Student: The site on this target includes a tryptophan, set beside a tyrosine in a loop. The protein is 5-formyltetrahydrofolate cyclo-ligase from a Nitrospirota bacterium, and the binder is a nanobody.

Target: MTGDIDIKERKKRLRKEIIDKRNNLSITERFDASKRIKDTLYSLPEFKDAKRVHFFVSFGSEVITSEMIKDAIKMGKSVVVPFVDREKKELRLSEIKDFFKELEAGYWGILEPKKEYRREASIDDVDLMVMPGVAFDEKGHRLGYGMAFYDKLLSSRKRNMPLIAIAFDMQVVDDVPCERHDILIDKVVTEKRVIDVKEGLKAKG

Starting nanobody: DVQLQASGGGSVQAGGSLRLSCVASQNLSGLKTVGWYRQVPGSQRERVALIYGYIPEYAGSVEGRFTISRDNAKNSIYLQMNNLKPEDSAVYYCRAAGKGSYWGQGTQVTVSS

Here is the predicted structure of the unmutated complex.
């Protein structure tokens, strides 16, 4: 049996395990953890220095980003969020200026910019990508939802910017099944810690 | 395919309360985003409340007065409207979204001064 087949099955199993655990967090636990994650993210130089920040708009049991988005707009940052191009099956980015007014439920019930408020933005104009995912490890690997949306979006960039994942600490595992060319996350912020992938790689080296 | 049936509208004096109900034809658990919208004739339909990722959100004009809730066991979405004002008069629509987007028919709310 080849390692590629084993990797796909290991990814599927890990996704289910982590999503099931995340779904079992109470709403109070999610609010409290998401507040701590926001405070930590906001304290990082990557956030403080960024003029334009990408946030995913949370769905399901993810870290809650609505207050992060609202407060970043209030601070005067340019906030971009994704929407799905259903024909090309890829993410595109749009600046929003008002979370409640400008977002509407779209693909999969995820909030996306309404057509009348779309201010399309290039990935190359983003100073910080706040990254979602199902699972992360301390080597910077990220397990997504299996749709490859962010991998495709990031592959099109002409310059690098910090990729900081936000996740509940229980989403950090020992090893994420990975492929050689996967995009690496620079930092993972949880309610308990900041994992700096560069510092971890130095410790090994 | 989900069908939504909205009810609970009516006439009320300013300062009064109404509770809108919206019953779905099938299990709501797969529809992660639910909301209430209102429309005054000649205007675009506007969202007044939603539940997204288990979190309620409100338009500023209704915050503190309206409460959205859902009961998945009863396949229902509710809007409790307190301290009603004449400017709250509108046709109210419920919506549920996930894989697909579904609207209820309107229910009229009229608030007299």
């Amino acid at each position: 049996m080849t390692g590629d087949i084993d990797i796909k099955e290991r990814k599927k199993r890990l996704r289910k395990e982590i999503i099931d655990k995340r779904n079992n967090l109470s709403i109070t636990e999610r609010f409290d953890a998401s507040k701590r994650i926001k405070d930590t993210l906001y304290s990082l130089p990557e956030f403080k220095d960024a003029k334009r920040v990408h946030f995913f708009v949370s769905f399901g049991s993810e870290v809650i980003t609505s207050e992060m988005i609202k407060d970043a707009i209030k601070m005067g940052k340019s906030v971009v969020v994704p929407f799905v191009d259903r024909e090309k099956k890829e993410l595109r980015l749009s600046e929003i200026k008002d979370f409640f007014k400008e977002l509407e439920a779209g693909y999969w019930g995820i909030l996306e910019p309404k057509k009348e408020y779309r201010r399309e933005a290039s990935i190359d104009d983003v100073d910080l990508m706040v990254m979602p995912g199902v699972a992360f490890d301390e080597k910077g690997h990220r397990l997504g939802y299996g749709m490859a949306f962010y991998d495709k979006l990031l592959s099109s960039r002409k310059r690098n910017m910090p990729l900081i994942a936000i996740a509940f600490d229980m989403q950090v595992v020992d090893d994420v099944p990975c492929e050689r060319h996967d995009i690496l996350i620079d930092k993972v912020v949880t309610e308990k810690r900041v994992i700096d992938v560069k510092e971890g790689l130095k410790a090994k080296g | 395919d989900v069908q939504l049936q909205a009810s609970g509208g009516g006439s009320v004096q300013a300062g009064g309360s109404l509770r809108l109900s919206c019953v779905a034809s099938q299990n709501l658990s797969g529809l992660k985003t639910v909301g209430w919208y209102r429309q005054v004739p000649g205007s675009q339909r506007e969202r007044v409340a939603l539940i997204y990722g288990y979190i309620p959100e409100y338009a500023g004009s209704v915050e503190g007065r309206f409460t959205i809730s859902r009961d998945n066991a009863k396949n229902s979405i509710y809007l409790q409207m307190n301290n009603l004002k004449p400017e709250d008069s509108a046709v109210y629509y419920c919506r549920a979204a996930g894989k697909g987007s579904y609207w209820g028919q309107g229910t009229q709310v009229t608030v007299s001064s």

Tutor: All the structures and binding changes here are computational predictions, not observations. Numbering runs sequentially along each chain, without an antibody scheme. At the start, binder Tyr37, Arg47 and Arg95 gather around target Glu104, CDR2 lies against a largely hydrophobic surface, and CDR3 approaches the tryptophan's loop.

Student: Binder Tyr54, in CDR2, grazes target Ile27, Arg30 and Gly60. In what direction, if any, would Y54H move binding?

Tutor: Predicted binding stays about where it is, so the starting design remains the running best. Histidine packs on target Ile27, while binder Ile55 loses target Phe31, perhaps an even trade.

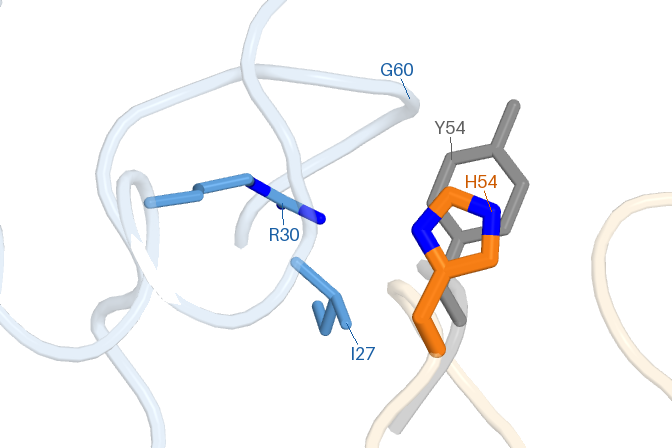
Y54H near target Ile27, Arg30 and Gly60, with the old side chain gray, the new one orange and target residues blue. Only one of the repeated predictions is pictured each time, with dashes for its possible hydrogen bonds; the text counts only contacts that most of the models share.

Student: Binder Lys99, in CDR3, only brushes target Trp108. Could K99P give a tighter hold?

Tutor: Yes, a tighter predicted hold, and this variant becomes the running best. Proline packs on target Tyr107 and Trp108. Its ring probably suits these aromatics and steadies CDR3. Meanwhile binder Tyr52 gives up target Val57 and Ser58 and picks up target Phe99.

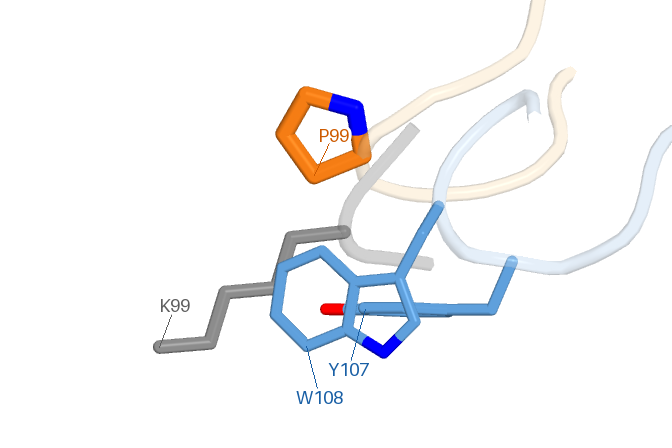
K99P beside target Tyr107 and Trp108.

Student: So Tyr52, in CDR2, now rests on target Phe99 and Leu111. Will the target be bound less tightly after Y52R?

Tutor: Yes, far less tightly in the model. Arginine keeps target Leu111 and hydrogen-bonds to the Ser58 backbone, but loses Phe99. It likely brings a charge into hydrophobic surroundings with no acidic partner.

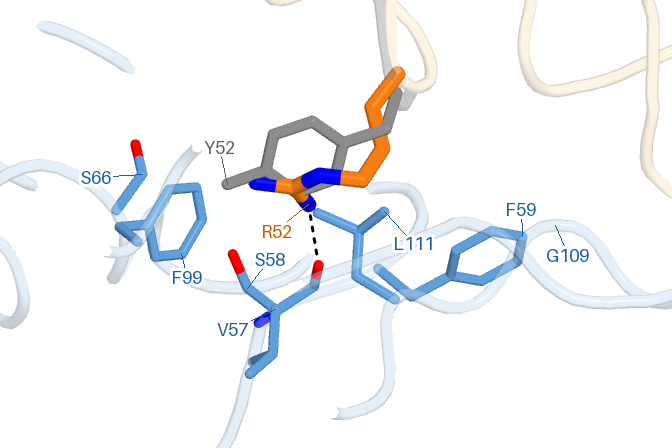
Y52R with target residues including Ser58, Phe99 and Leu111.

Student: Binder Glu57, in CDR2, hydrogen-bonds to target Ser66, forms a salt bridge with Lys70, sits near the like-charged Glu67, and touches Phe99 and Phe100. Would E57Y make a stronger or weaker binder?

Tutor: Stronger, by prediction, and it is the new running best. Tyrosine keeps the hydrogen bond and packs on target Ser66 and both phenylalanines. Aromatic packing and relief from repulsion probably outweigh the lost salt bridge. Binder Tyr52 also leaves target Phe99, touches Ile110, and bonds to the backbones of Ser58 and Leu111.

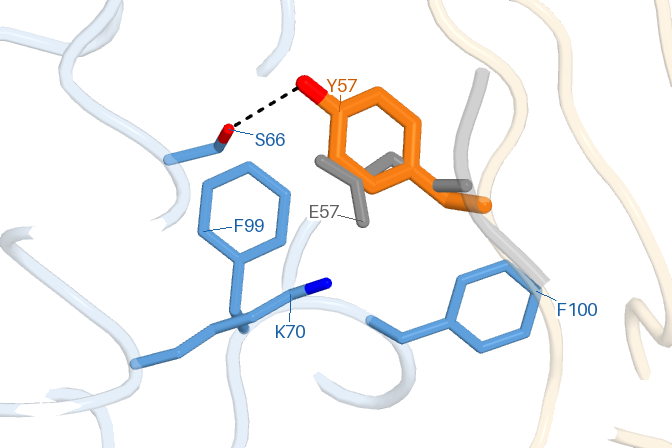
E57Y among target Ser66, Lys70, Phe99 and Phe100.

Student: Binder Lys32, in CDR1, lies against target Phe59. Compared with the running best, does K32N improve binding?

Tutor: No, predicted binding declines. Asparagine merely skims target Gly60, though binder Tyr54 gains Ile27. Lysine's long hydrocarbon stretch probably covers the Phe59 ring as a short amide cannot.

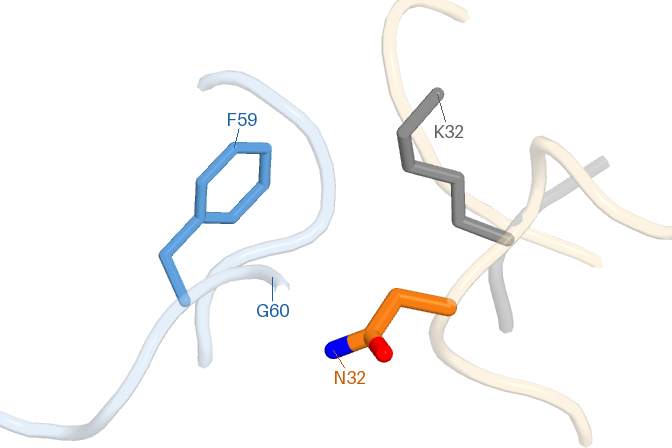
K32N near target Phe59 and Gly60.

Student: Binder Gly98, in CDR3, makes a backbone-to-backbone hydrogen bond with target Tyr107. Which way, if any, would G98S move binding?

Tutor: Sharply downward, the model predicts. That bond goes, and serine hardly reaches target Ala105. Binder Thr33 also loses target Ala105 and Gly109, and binder Tyr37 loses its bond to Glu104. Even a small side chain may unseat this close backbone fit.

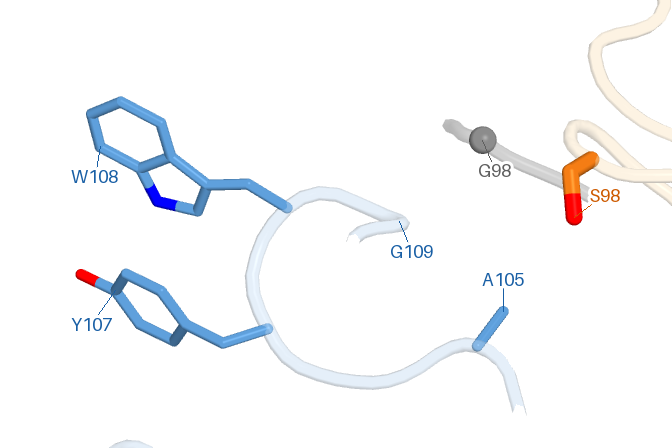
G98S with target Ala105, Tyr107, Trp108 and Gly109.

Student: Binder Arg95, in CDR3, forms a salt bridge with target Glu104 and a hydrogen bond to the Ala105 backbone. Could R95G tighten the hold?

Tutor: No, the predicted hold is much looser. Glycine makes no lasting contact, binder Tyr37 lets go of target Glu104, and binder Thr33 comes off Ala105. The arginine seems both to pair with the acid and to keep its neighbours in place.

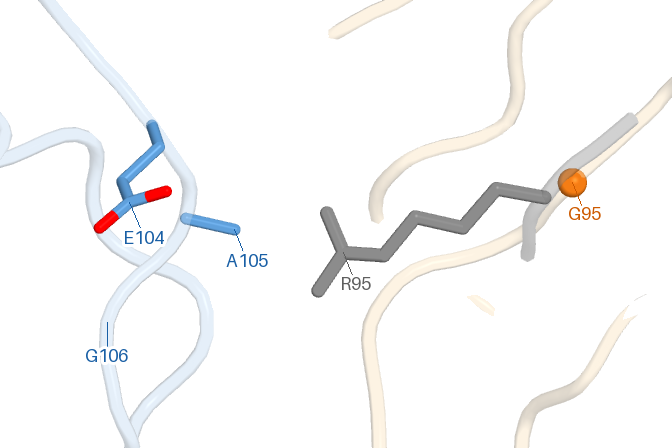
R95G opposite target Glu104, Ala105 and Gly106.

Student: Back to binder Gly98 and its bond to target Tyr107. Will the target be bound less tightly after G98N?

Tutor: Yes, much less tightly, as computed. Asparagine packs on target Gly109 and binder Tyr52 bonds to that residue's backbone, but the Tyr107 bond vanishes, along with the same Thr33 and Tyr37 contacts as with serine. The position apparently needs glycine's small size or backbone freedom.

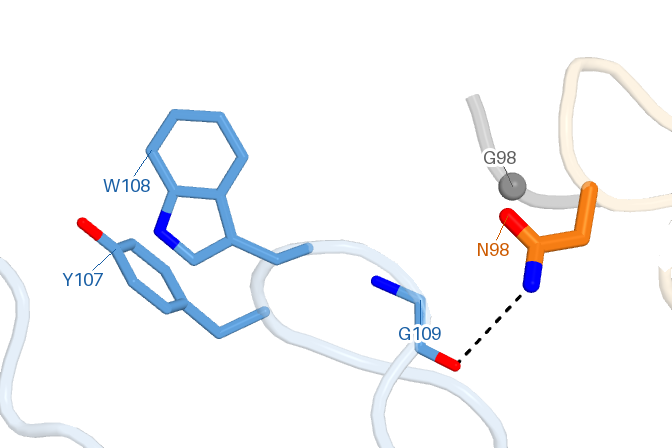
G98N beside target Tyr107, Trp108 and Gly109.

Student: Binder Tyr57 bonds to target Ser66 and packs on it, Phe99 and Phe100. Would you call the Y57K variant stronger or weaker?

Tutor: Far weaker in the prediction. Lysine keeps the hydrogen bond and target Phe100, and gains a salt bridge with Glu67, but it loses Phe99 and sits near the positive Lys70. With opposite target charges side by side, either charge on the binder probably meets repulsion, which a neutral ring avoids.

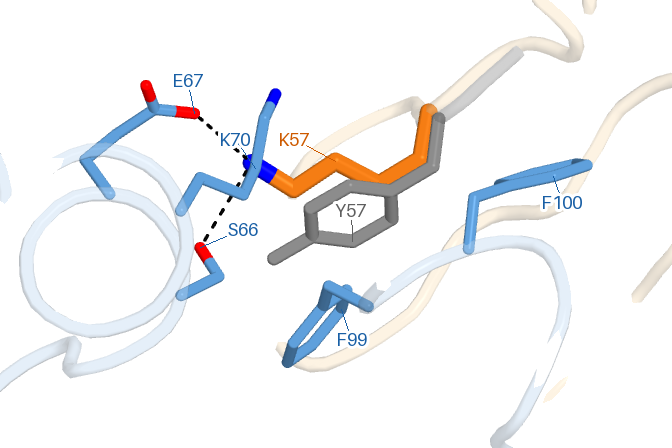
Y57K among target Ser66, Glu67, Lys70, Phe99 and Phe100.

Student: Binder Gly100, in CDR3, also pairs its backbone with that of target Tyr107. Does G100R bind better than the running best?

Tutor: No, modelled binding falls. Arginine finds no stable partner, binder Pro99 comes off target Tyr107, and binder Gly98 switches its bond from Tyr107 to Gly109. Glycine likely permits the loop shape that holds that tyrosine.

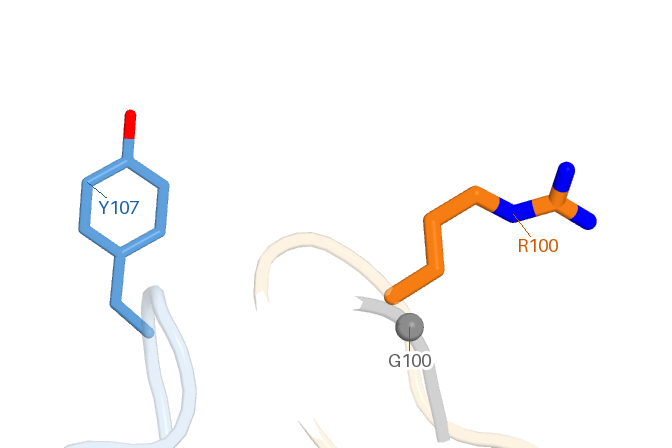
G100R near target Tyr107.

Student: Binder Tyr52 bonds to the backbones of target Ser58 and Leu111, packing on both and on Ile110, while binder Gly98 bonds to Tyr107. Where would Y52R and G98N together move binding?

Tutor: Steeply downward, by prediction. The model cannot place this variant reliably, so there are no contacts to interpret. Each mutation was also very unfavourable alone.

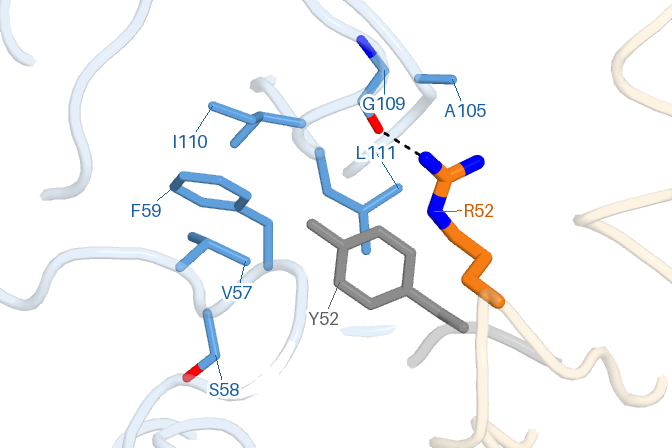
The Y52R mutation of this pair, with target residues including Ser58, Ile110 and Leu111.

Student: In CDR2, binder Pro56 has no consistent target contact, and Tyr57 sits on target Ser66, Phe99 and Phe100. Could P56A with Y57F give a tighter hold?

Tutor: Yes, the computed hold is tighter, making this the running best. Ala56 has no consistent contact either. Phe57 lacks the hydrogen bond to target Ser66, but keeps the packing and adds Lys70. Binder Tyr54 now settles on target Ile27, Arg30 and Phe31. The hydroxyl looks dispensable, and losing proline may let the loop adjust, but neither mutation can be credited alone.

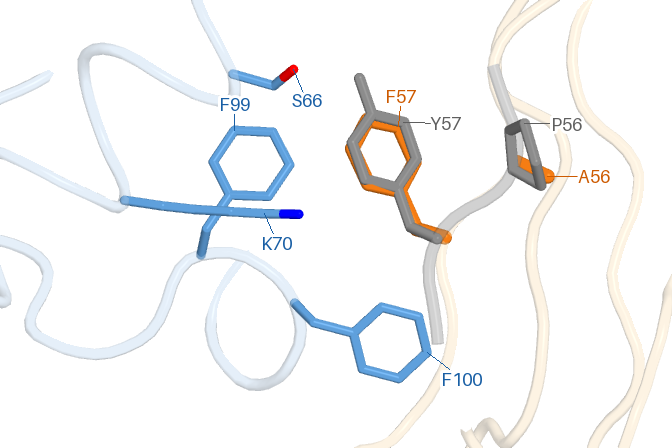
Y57F and P56A with target Ser66, Lys70, Phe99 and Phe100.

Student: Binder Tyr52 still bonds to target Ser58 and Leu111 and packs on Ile110 and Leu111. Binder Ile55, also in CDR2, touches target Phe31 and Ile64. Will binding be less tight after Y52A with I55V?

Tutor: Yes, it is expected to be less tight. Ala52 keeps only the packing on target Leu111, while Val55 retains both partners. The lost hydrogen bonds may matter, but this pair cannot separate the two effects.

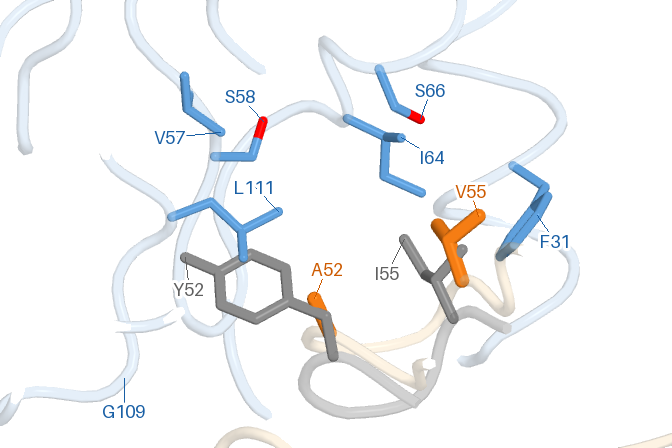
Y52A and I55V with target residues including Phe31, Ser58, Ile64 and Leu111.

Student: If I55V alone were made, at that contact with target Phe31 and Ile64, would the binder be stronger or weaker?

Tutor: Weaker, the model says. Valine touches the same residues, but binder Phe57 loses target Lys70. One carbon fewer probably fills the space less well. This mutation could therefore explain some of the previous decline.

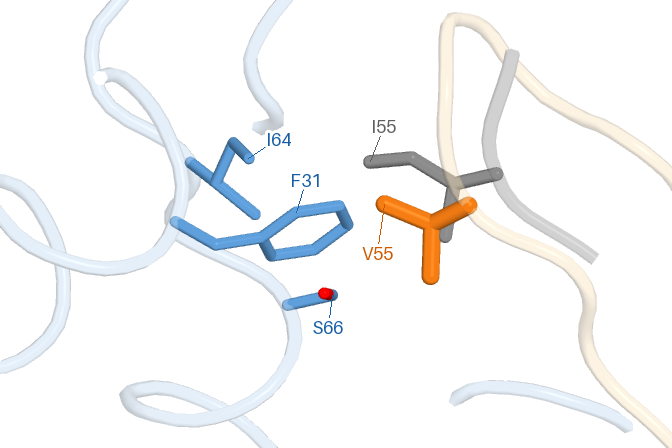
I55V beside target Phe31, Ile64 and Ser66.

Student: Binder Gly53, in CDR2, makes no regular target contact, and Ile55 meets target Phe31 and Ile64. Does G53A with I55V improve on the running best?

Tutor: No, predicted binding drops. Ala53 just grazes target Ser58 and Ile64, Val55 keeps its partners, and binder Tyr52 gains packing on target Val57 and Ser58. Since I55V is unfavourable alone, alanine's own effect is unclear.

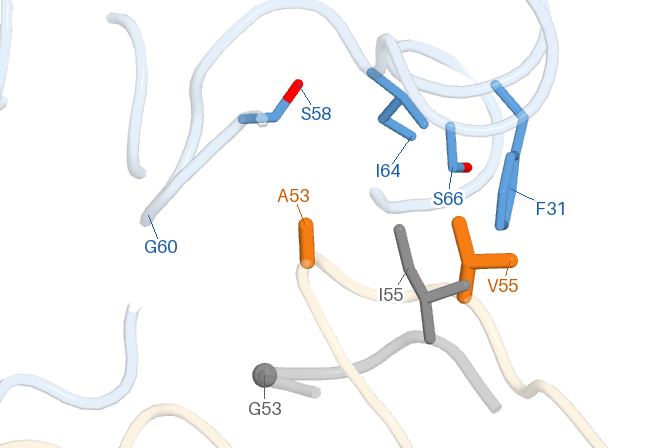
I55V and G53A with target residues including Phe31, Ser58 and Ile64.

Student: Which design is best overall?

Tutor: The one carrying P56A, K99P and phenylalanine at 57, reached through tyrosine. It is predicted to bind far better than the start, with a confidently modelled interface.

Final nanobody: DVQLQASGGGSVQAGGSLRLSCVASQNLSGLKTVGWYRQVPGSQRERVALIYGYIAFYAGSVEGRFTISRDNAKNSIYLQMNNLKPEDSAVYYCRAAGPGSYWGQGTQVTVSS

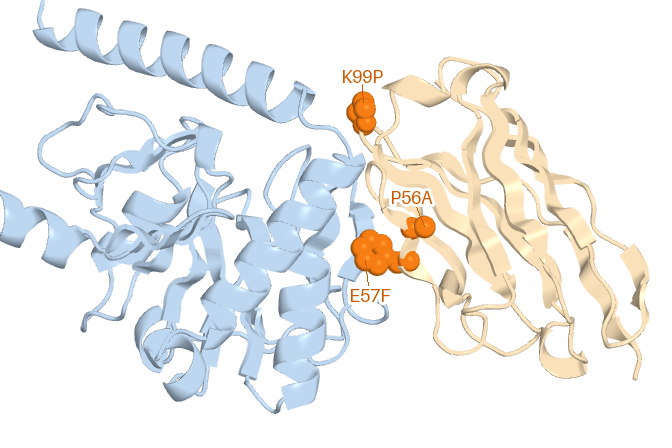
The final complex, with the target pale blue, the binder pale orange and side chains that differ from the start as orange spheres.

Student: What does this target want from a binder?

Tutor: The predictions favor Gly98, Pro99 and Gly100 in the binder's CDR3, with the glycines bonding to the backbone of target Tyr107 and the proline against Tyr107 and Trp108. They favor Arg95 at target Glu104, where framework Tyr37 and Arg47 also bind, though those two are never varied.

In CDR2 they favor a neutral aromatic at 57 for target Phe99 and Phe100, tyrosine at 52 for Ser58, Ile110 and Leu111, and isoleucine at 55 for Phe31 and Ile64. Position 54 tolerates histidine, and in CDR1 the long Lys32 suits target Phe59.

They disfavor side chains at binder 98, arginine at 52 or 100, a charge at 57, and shortening 32, 55 or 95.